# Substitutions in a nanobody directed at the Arabidopsis AP-4 sigma subunit

Target, AP-4 complex subunit sigma from Arabidopsis thaliana: MGIRFILMVNKQGQTRLAQYYEWLTLEERRALEGEIVRKCLARNDQQCSFVEHRNYKIVYRRYASLFFMVGVDDDENELAILEFIHLLVETMDKHFGNVCELDIMFHLEKAHFMLEEMVMNGCIVETSKANILSPIQLMDKAH

Starting nanobody (VHH): EVQLVESGGGLVQPGGSLTLSCAASGFTFSDYAMAWYRQAPGKKRELVAGIFNTRPPLYMDSVKGRFTISRDNAKNSVYLQMNSLRAEDTAVYYCAAQRGLLSPGGDDYDYWGQGTLVTVSS

In silico complex, binder last:
């Protein structure tokens, strides 16, 4: 089963991106995000951590002002998820150059495209930055 | 101590112009993306414009063509030129600084000023 959802949240608790791989109502998503964000932001100033919430394991990692939070099934390898988070950030950085929260706010569709290349049905299926970015670069050149 | 100090706000008539300034200190200014946000009474704070060192500025659609963001790294300052002002531009305007996600150094990753009020009214 693997990844159930991915969140990008700033340190003020505002969600910049949410990607779900299971169906939840808007009310369920809002409640889940609020609880997870509160737990993760309260825990530390450290770069990453692992917490349990409901039937999820939450793996999160902080990069500057932005927290990347990934909810997974109990069977998933937390260290692999930390590596996935770092790969995502490096991939965004390769595309944007010195990527910051502002780039994601203005180019949310590109962040979603990168995730769609990396993850299919909650499974990590692509780990090459060049392969992840190739469709985006072709679209940019076609303008 | 990090400081972002906004100035230049005030009362202006519709169609008028104002220039906002933000003076920065306490951090390596050239390492940060700078942005202007605004918050109207009873509304959520929203991004207005952002400026990087090496990339073109970004603007929300409602201010494109009317507002121009610029920066002067020698003076550690960022500016927002606001032209053709409308009543809906009335808000407190905040200067903000954001560090890159992979950038090393620095203790804080996000800095905010105290805000400067812009009122557009007849």
């Amino acid at each position: 089963m693997g990844i159930r959802f991915i969140l990008m949240v700033n340190k003020q608790g505002q969600t910049r991106l949410a990607q779900y791989y299971e169906w939840l109502t808007l009310e369920e998503r809002r409640a889940l995000e609020g609880e997870i964000v509160r737990k993760c932001l309260a825990r530390n100033d450290q770069q990453c951590s692992f917490v349990e919430h409901r039937n999820y394991k939450i793996v999160y990692r902080r990069y500057a002002s932005l927290f990347f939070m990934v909810g997974v099934d109990d069977d998933e390898n937390e260290l692999a998820i930390l590596e996935f988070i770092h790969l995502l950030v490096e991939t965004m950085d390769k595309h944007f150059g010195n990527v910051c929260e502002l780039d994601i706010m203005f180019h949310l569709e590109k962040a979603h495209f990168m995730l769609e290349e990396m993850v299919m049905n909650g499974c990590i299926v692509e780990t090459s930055k060049a392969n992840i970015l190739s469709p985006i670069q072709l679209m940019d050149k076609a303008h | 101590e990090v400081q972002l100090v906004e100035s230049g706000g005030g009362l202006v008539q519709p169609g008028g112009s104002l220039t906002l300034s933000c003076a920065a200190s306490g951090f390596t200014f050239s390492d940060y993306a700078m942005a202007w946000y605004r918050q109207a009474p009873g509304k959520k704070r929203e991004l207005v414009a952002g400026i990087f060192n090496t990339r073109p500025p970004l603007y929300m659609d409602s201010v494109k063509g009317r507002f121009t963001i610029s920066r002067d790294n020698a003076k550690n300052s960022v500016y927002l030129q606001m032209n053709s002002l409308r009543a809906e531009d009335t808000a407190v305007y905040y200067c903000a600084a954001q560090r890159g996600l992979l950038s090393p150094g620095g203790d804080d990753y996000d800095y905010w000023g105290q805000g400067t009020l812009v009122t557009v009214s007849s």

The site comprised two helical stretches of the target, H86 to F96 and E101 to F106, the G97 to C100 loop between them, and H107. Beside these lay the strand and loop residues from R62 to F68 and a loop bearing K11 and Q12. Numbering is sequential along each chain and follows no antibody scheme. All structures and binding outcomes were computed, and none was checked by experiment.

In the starting model, the nanobody's CDR2 and framework residue L47 met the target around L102 to F106, while CDR3 reached across to target Y63, V89 and their neighbours. Each variant carried one substitution and was compared with the baseline, the best design at that point.

## CDR1 and CDR3 around the target's loops and strands

D31L, in CDR1, left predicted binding unchanged. The aspartate had no stable contact with the target, and the leucine only grazed target N98. Exchanging a charge for a hydrophobic group appeared to matter little at so peripheral a position.

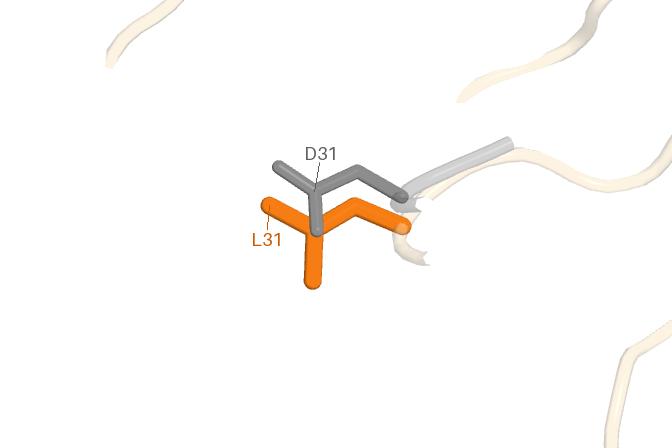
D31L, with the old side chain in gray and the new one in orange; target residues, blue in the close-ups, were too distant to be drawn here. The close-ups each come from a single predicted structure, whose polar contacts are dashed; the discussion ignores those that don't recur across predictions.

Y109F, in CDR3, also made no appreciable difference to predicted binding. The tyrosine lay against target R62, A64 and S65. Without its hydroxyl, the ring kept R62 and A64 but lost S65, a change that this baseline tolerated.

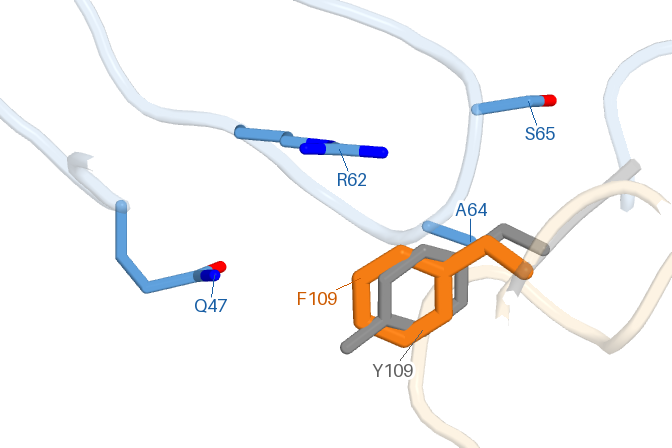
Y109F with target Q47, R62, A64 and S65.

L101R, in CDR3, greatly reduced predicted binding. The leucine had nestled among target Y63, L66, F68, V89, V99 and C100, with its backbone hydrogen-bonded to that of V99. The arginine variant could not be placed reliably on the target, so its contacts were unknown. A long, charged side chain was probably incompatible with this largely hydrophobic pocket, where it would shed water with little compensation.

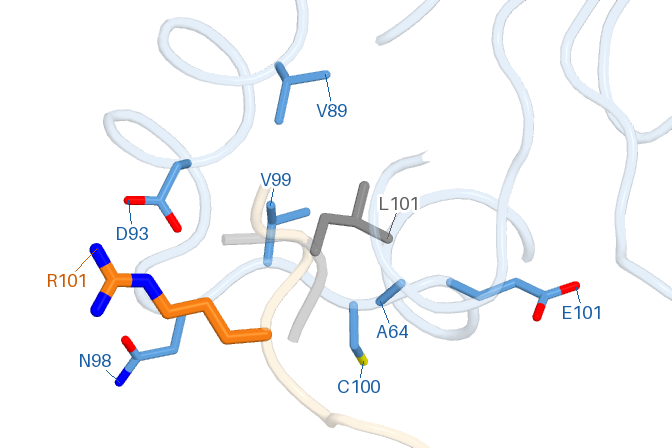
L101R with target A64, V89, D93 and N98 to E101.

With A33Y, in CDR1, predicted binding stayed about the same. Alanine had only brushed target C100, whereas tyrosine rested against N98 and C100 and hydrogen-bonded to D103 and the N98 backbone. However, binder F52 lost its contact with target C100, and binder R55 and Q98 lost hydrogen bonds to the backbones of target F96 and L102, respectively. The gains and losses may have cancelled.

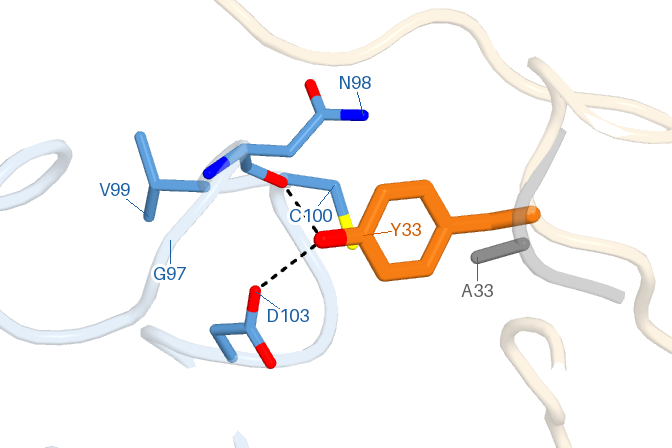
A33Y with target G97 to C100 and D103.

## CDR2 and CDR3 along the target's helices

L102M, in the binder's CDR3, slightly reduced predicted binding. Leucine had contacted target Y63, V89, E90 and D93; methionine kept the helical contacts but lost Y63. The adjacent binder L101 also lost touch with target V89, suggesting that the flexible, unbranched chain held this part of the loop less snugly.

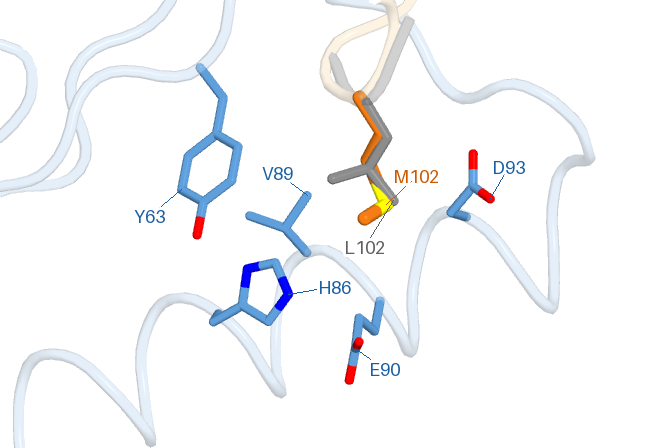
Binder L102M with target Y63, H86, V89, E90 and D93.

Predicted binding was unchanged by L58Y in CDR2. Where leucine had met only target F106, tyrosine also reached target L102, D103 and H107 and formed a hydrogen bond to D103. Binder F52 again lost target C100. As with A33Y, a wider footprint did not in itself make a better design.

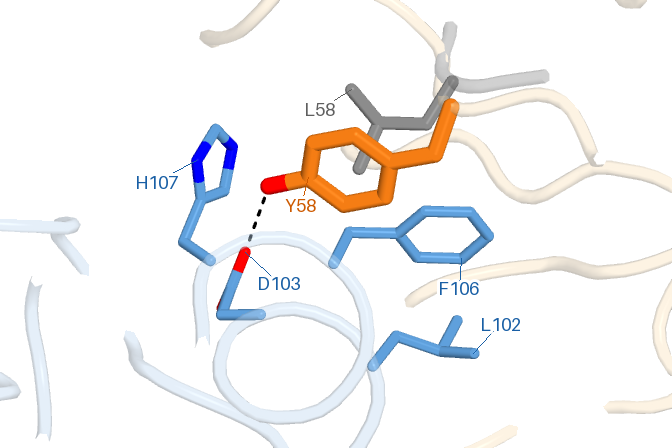
L58Y with target L102, D103, F106 and H107.

R55N, also in CDR2, reduced predicted binding. Asparagine preserved the arginine's hydrogen bonds to the backbone of target F96 and G97, but the salt bridge to target D103 became a hydrogen bond from an uncharged side chain. Loss of the charge pair was the likely cause, although contacts elsewhere, including that of binder L47 with target M105, also disappeared.

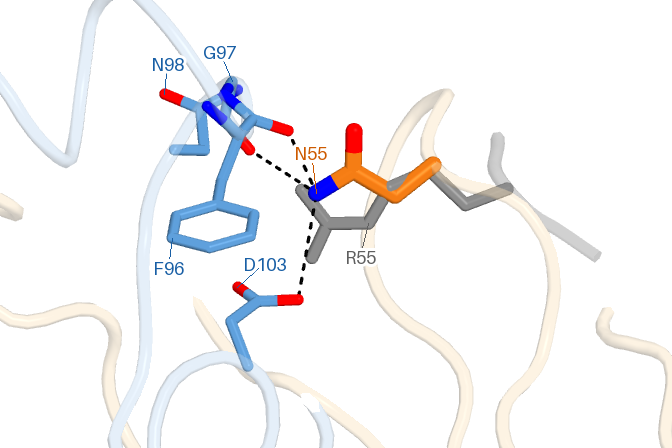
R55N with target F96, G97, N98 and D103.

The binder substitution L102P likewise reduced predicted binding. Proline touched target D93 and V99 but gave up Y63, V89 and E90, and binder L101 again parted from target V89. Its compact ring probably could not span the surface that leucine covered, and it may also have constrained the CDR3 backbone.

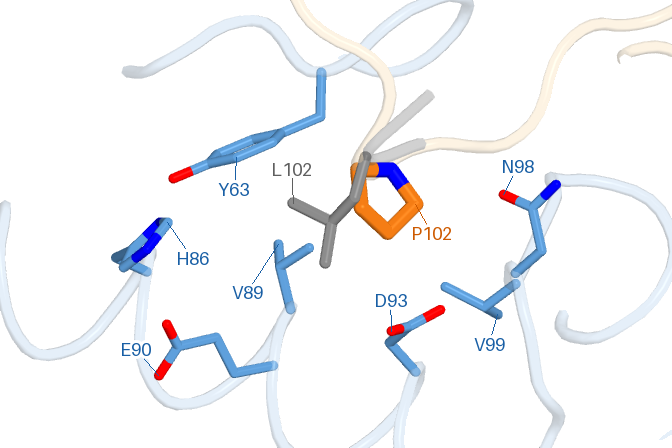
Binder L102P with target Y63, H86, V89, E90, D93, N98 and V99.

## CDR3 and CDR1 around target N98 and A64

S103N, in CDR3, improved predicted binding and became part of the baseline. Serine and asparagine both hydrogen-bonded to target N98. Binder M60 gained a contact with target F106, and binder D110 was no longer close to the like-charged target E101, but both shifts had also accompanied D31L and Y109F without benefit. The contacts therefore did not explain the improvement.

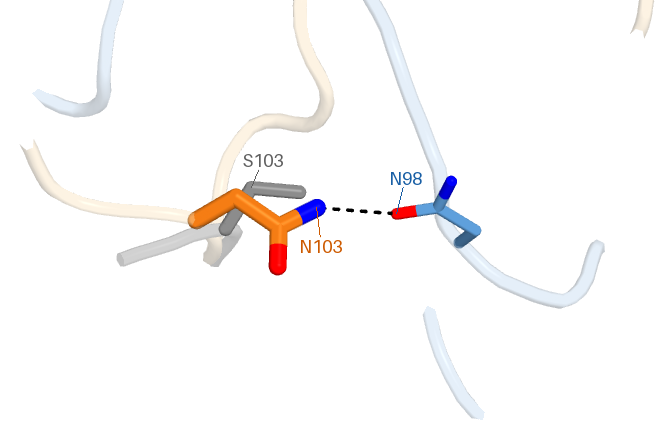
S103N with target N98.

On this new baseline, M34L in CDR1 had no clear effect on predicted binding. Both hydrophobic residues made only marginal contact with target L102. The hydrogen bond from binder N103 to target N98 was lost at no evident cost.

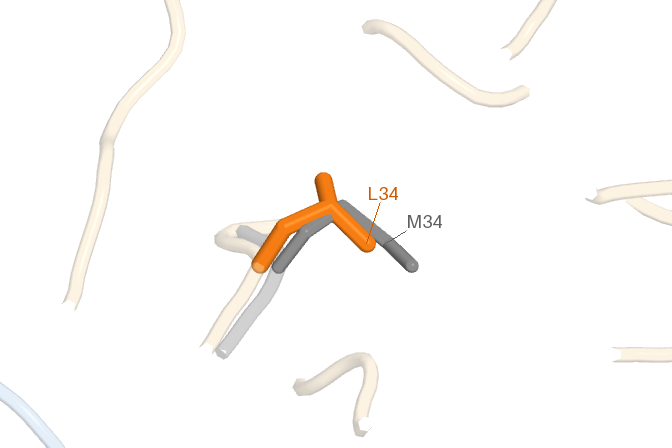
M34L, with no target residue near enough to be drawn.

D108I, in CDR3, left predicted binding where it was. Aspartate had only skimmed target K11, while isoleucine settled against target A64. Binder Y109 lost A64 at the same time, so one contact appeared to replace another. Binder D110 gained a hydrogen bond to target S65 but also returned to the vicinity of the negatively charged target E101.

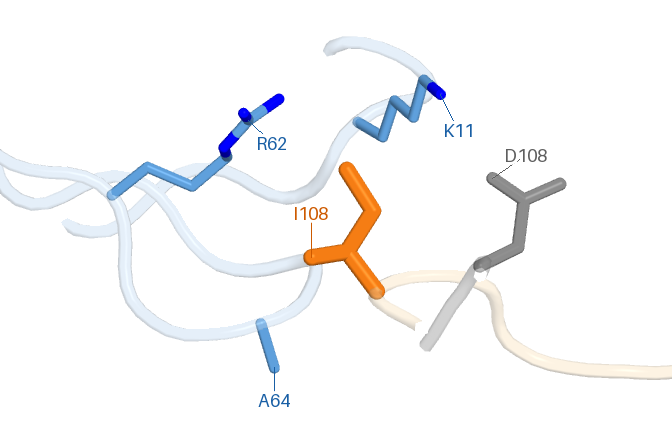
D108I with target K11, R62 and A64.

Predicted binding was reduced by L102I in the binder. Isoleucine retained target V89, E90 and D93 but missed Y63, and binder L101 lost target V89. The same losses had occurred with methionine and proline. Because isoleucine differs from leucine only in where it branches, the result suggested that shape mattered here in addition to hydrophobicity.

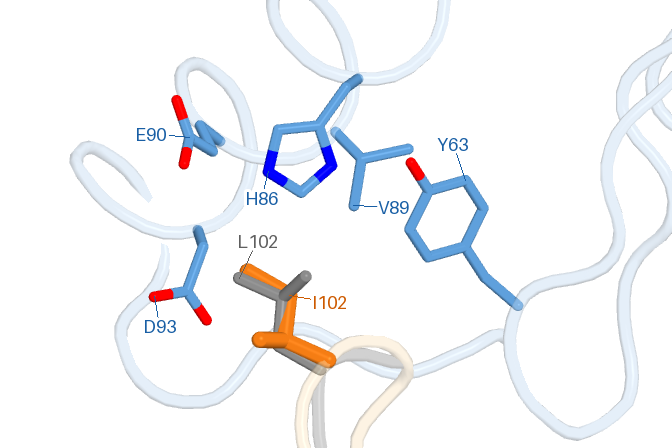
Binder L102I with target Y63, H86, V89, E90 and D93.

G100W, in CDR3, left predicted binding unchanged. Glycine had made only glancing contact with target A64, N98, V99 and C100, and tryptophan leaned on N98 alone. Binder Y109 gained contacts with target K11, while binder M60 lost target F106. The large ring was accommodated but apparently found no pocket to fill.

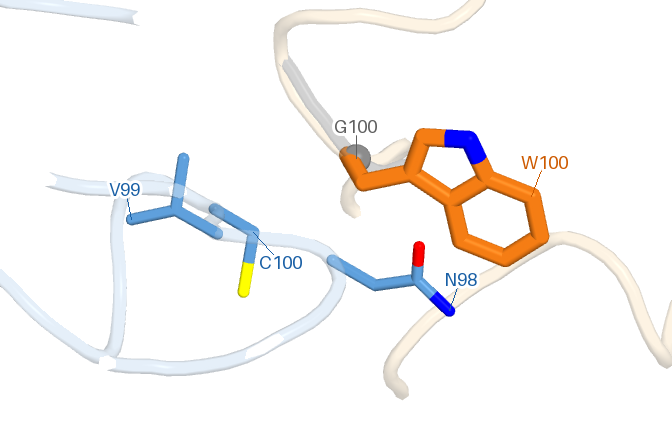
G100W with target N98, V99 and C100.

Y109F, now made on the baseline containing S103N, reduced predicted binding. Here tyrosine contacted target A64 and S65, and phenylalanine kept both while adding K11 and R62. Hydrogen bonds were lost elsewhere, from binder R55 to the target G97 backbone and from binder N103 to target N98. The latter loss had been harmless in other variants, so the former was the likelier contributor, though the cause remained uncertain. The neutral result on the starting design had not carried over.

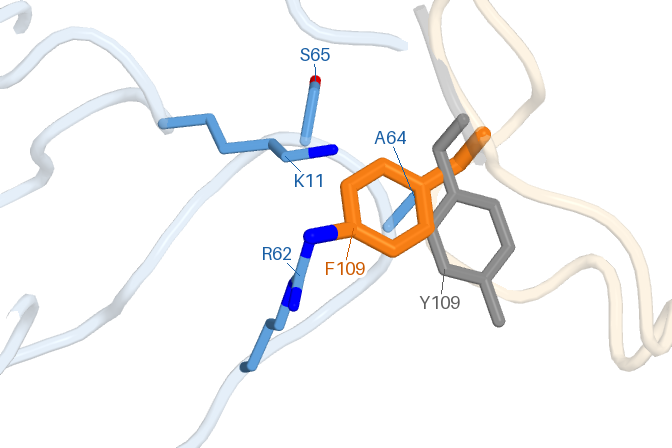
Y109F with target K11, R62, A64 and S65.

With G100Y, predicted binding was about level with the baseline. Tyrosine rested against target N98 and C100, which glycine had scarcely reached, and binder D108 formed a salt bridge with target R62 and a backbone hydrogen bond with target S65. Against this, binder M60, N103 and Y109 lost their contacts with target F106, N98 and A64, respectively. Both aromatic residues at this position thus rearranged contacts without a net gain.

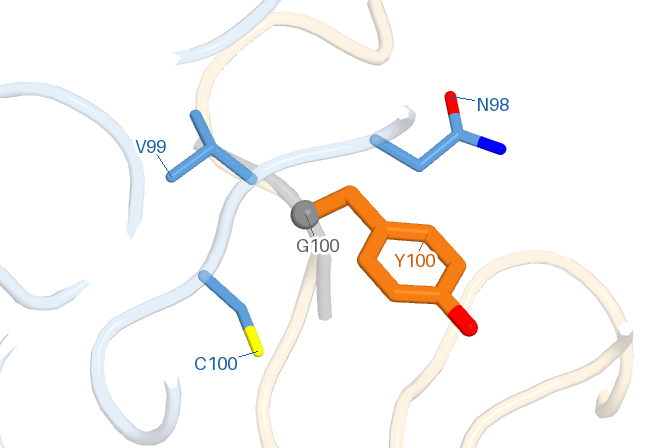
G100Y with target N98, V99 and C100.

## CDR2 at target H107 and the base of CDR3

L58E, in CDR2, improved predicted binding and was carried forward. Glutamate maintained the leucine's contact with target F106 and extended to H107, with which it formed a hydrogen bond; no other contacts changed. Its methylene groups can lie against an aromatic ring while its carboxylate accepts a hydrogen bond from histidine. Tyrosine had reached H107 without such a bond and without benefit, which pointed to this polar pairing as the source of the gain.

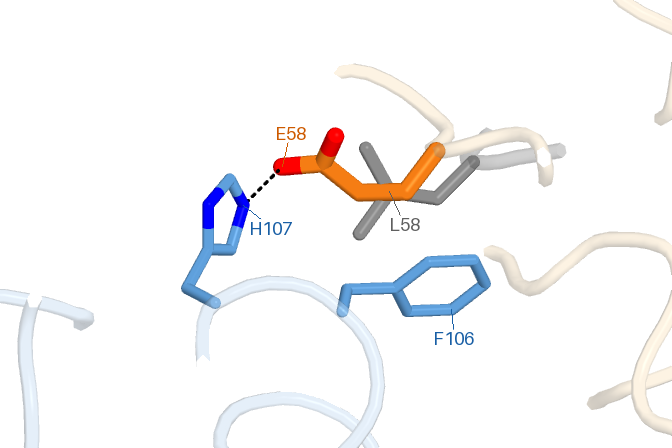
L58E with target F106 and H107.

R99I, in CDR3, slightly improved predicted binding and was also retained. Arginine had been at the edge of contact with target C100, and isoleucine was similarly remote from A64 and C100. The hydrogen bond from binder N103 to target N98 was lost. These contacts offered no clear reason for the small gain.

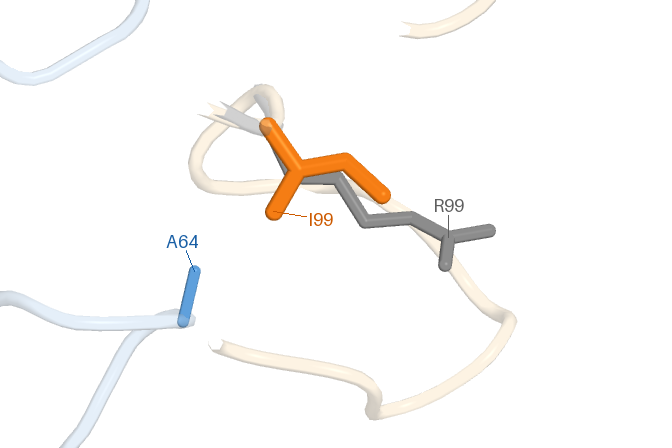
R99I with target A64.

## The complete interface

The best design combined S103N, L58E and R99I: EVQLVESGGGLVQPGGSLTLSCAASGFTFSDYAMAWYRQAPGKKRELVAGIFNTRPPEYMDSVKGRFTISRDNAKNSVYLQMNSLRAEDTAVYYCAAQIGLLNPGGDDYDYWGQGTLVTVSS

Its predicted binding was greatly improved over that of the starting nanobody, and its interface was modelled with confidence.

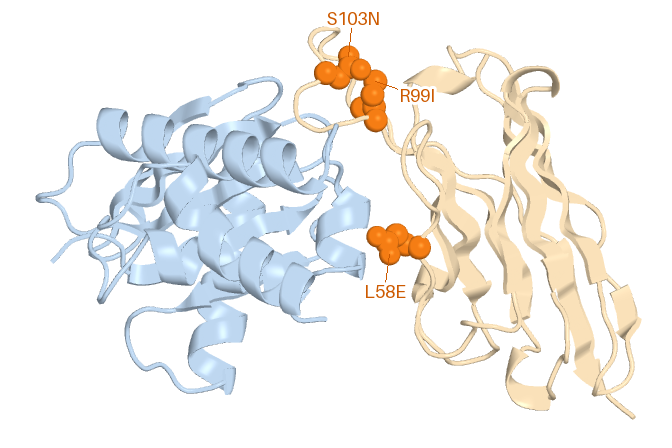
The final complex, with the target in pale blue, the binder in pale orange and the side chains at L58E, R99I and S103N as orange spheres.

The predictions favored a binder anchored by adjacent leucines in CDR3. Binder L101 filled the pocket formed by target Y63, L66, F68, V89, V99 and C100, while binder L102 spanned target Y63, V89 and D93. In CDR2, they favored a positively charged arginine at position 55, paired with target D103, and a glutamate at position 58 that could hydrogen-bond to target H107. Binder A35, Y37, L47, F52 and M60 covered the hydrophobic patch of target L102, M105 and F106, although these positions were not varied. Asparagine at binder position 103 and, more weakly, isoleucine at 99 were preferred for reasons the contacts did not reveal.

The predictions argued against putting arginine in the pocket at binder position 101, altering the leucine shape at 102 or giving up the salt bridge at 55. Tyrosine was the safer choice at 109 once S103N was present. Larger or more hydrophobic side chains at binder positions 31, 33, 100 and 108 were tolerated but brought no predicted advantage, and the contacts they added usually came with losses elsewhere.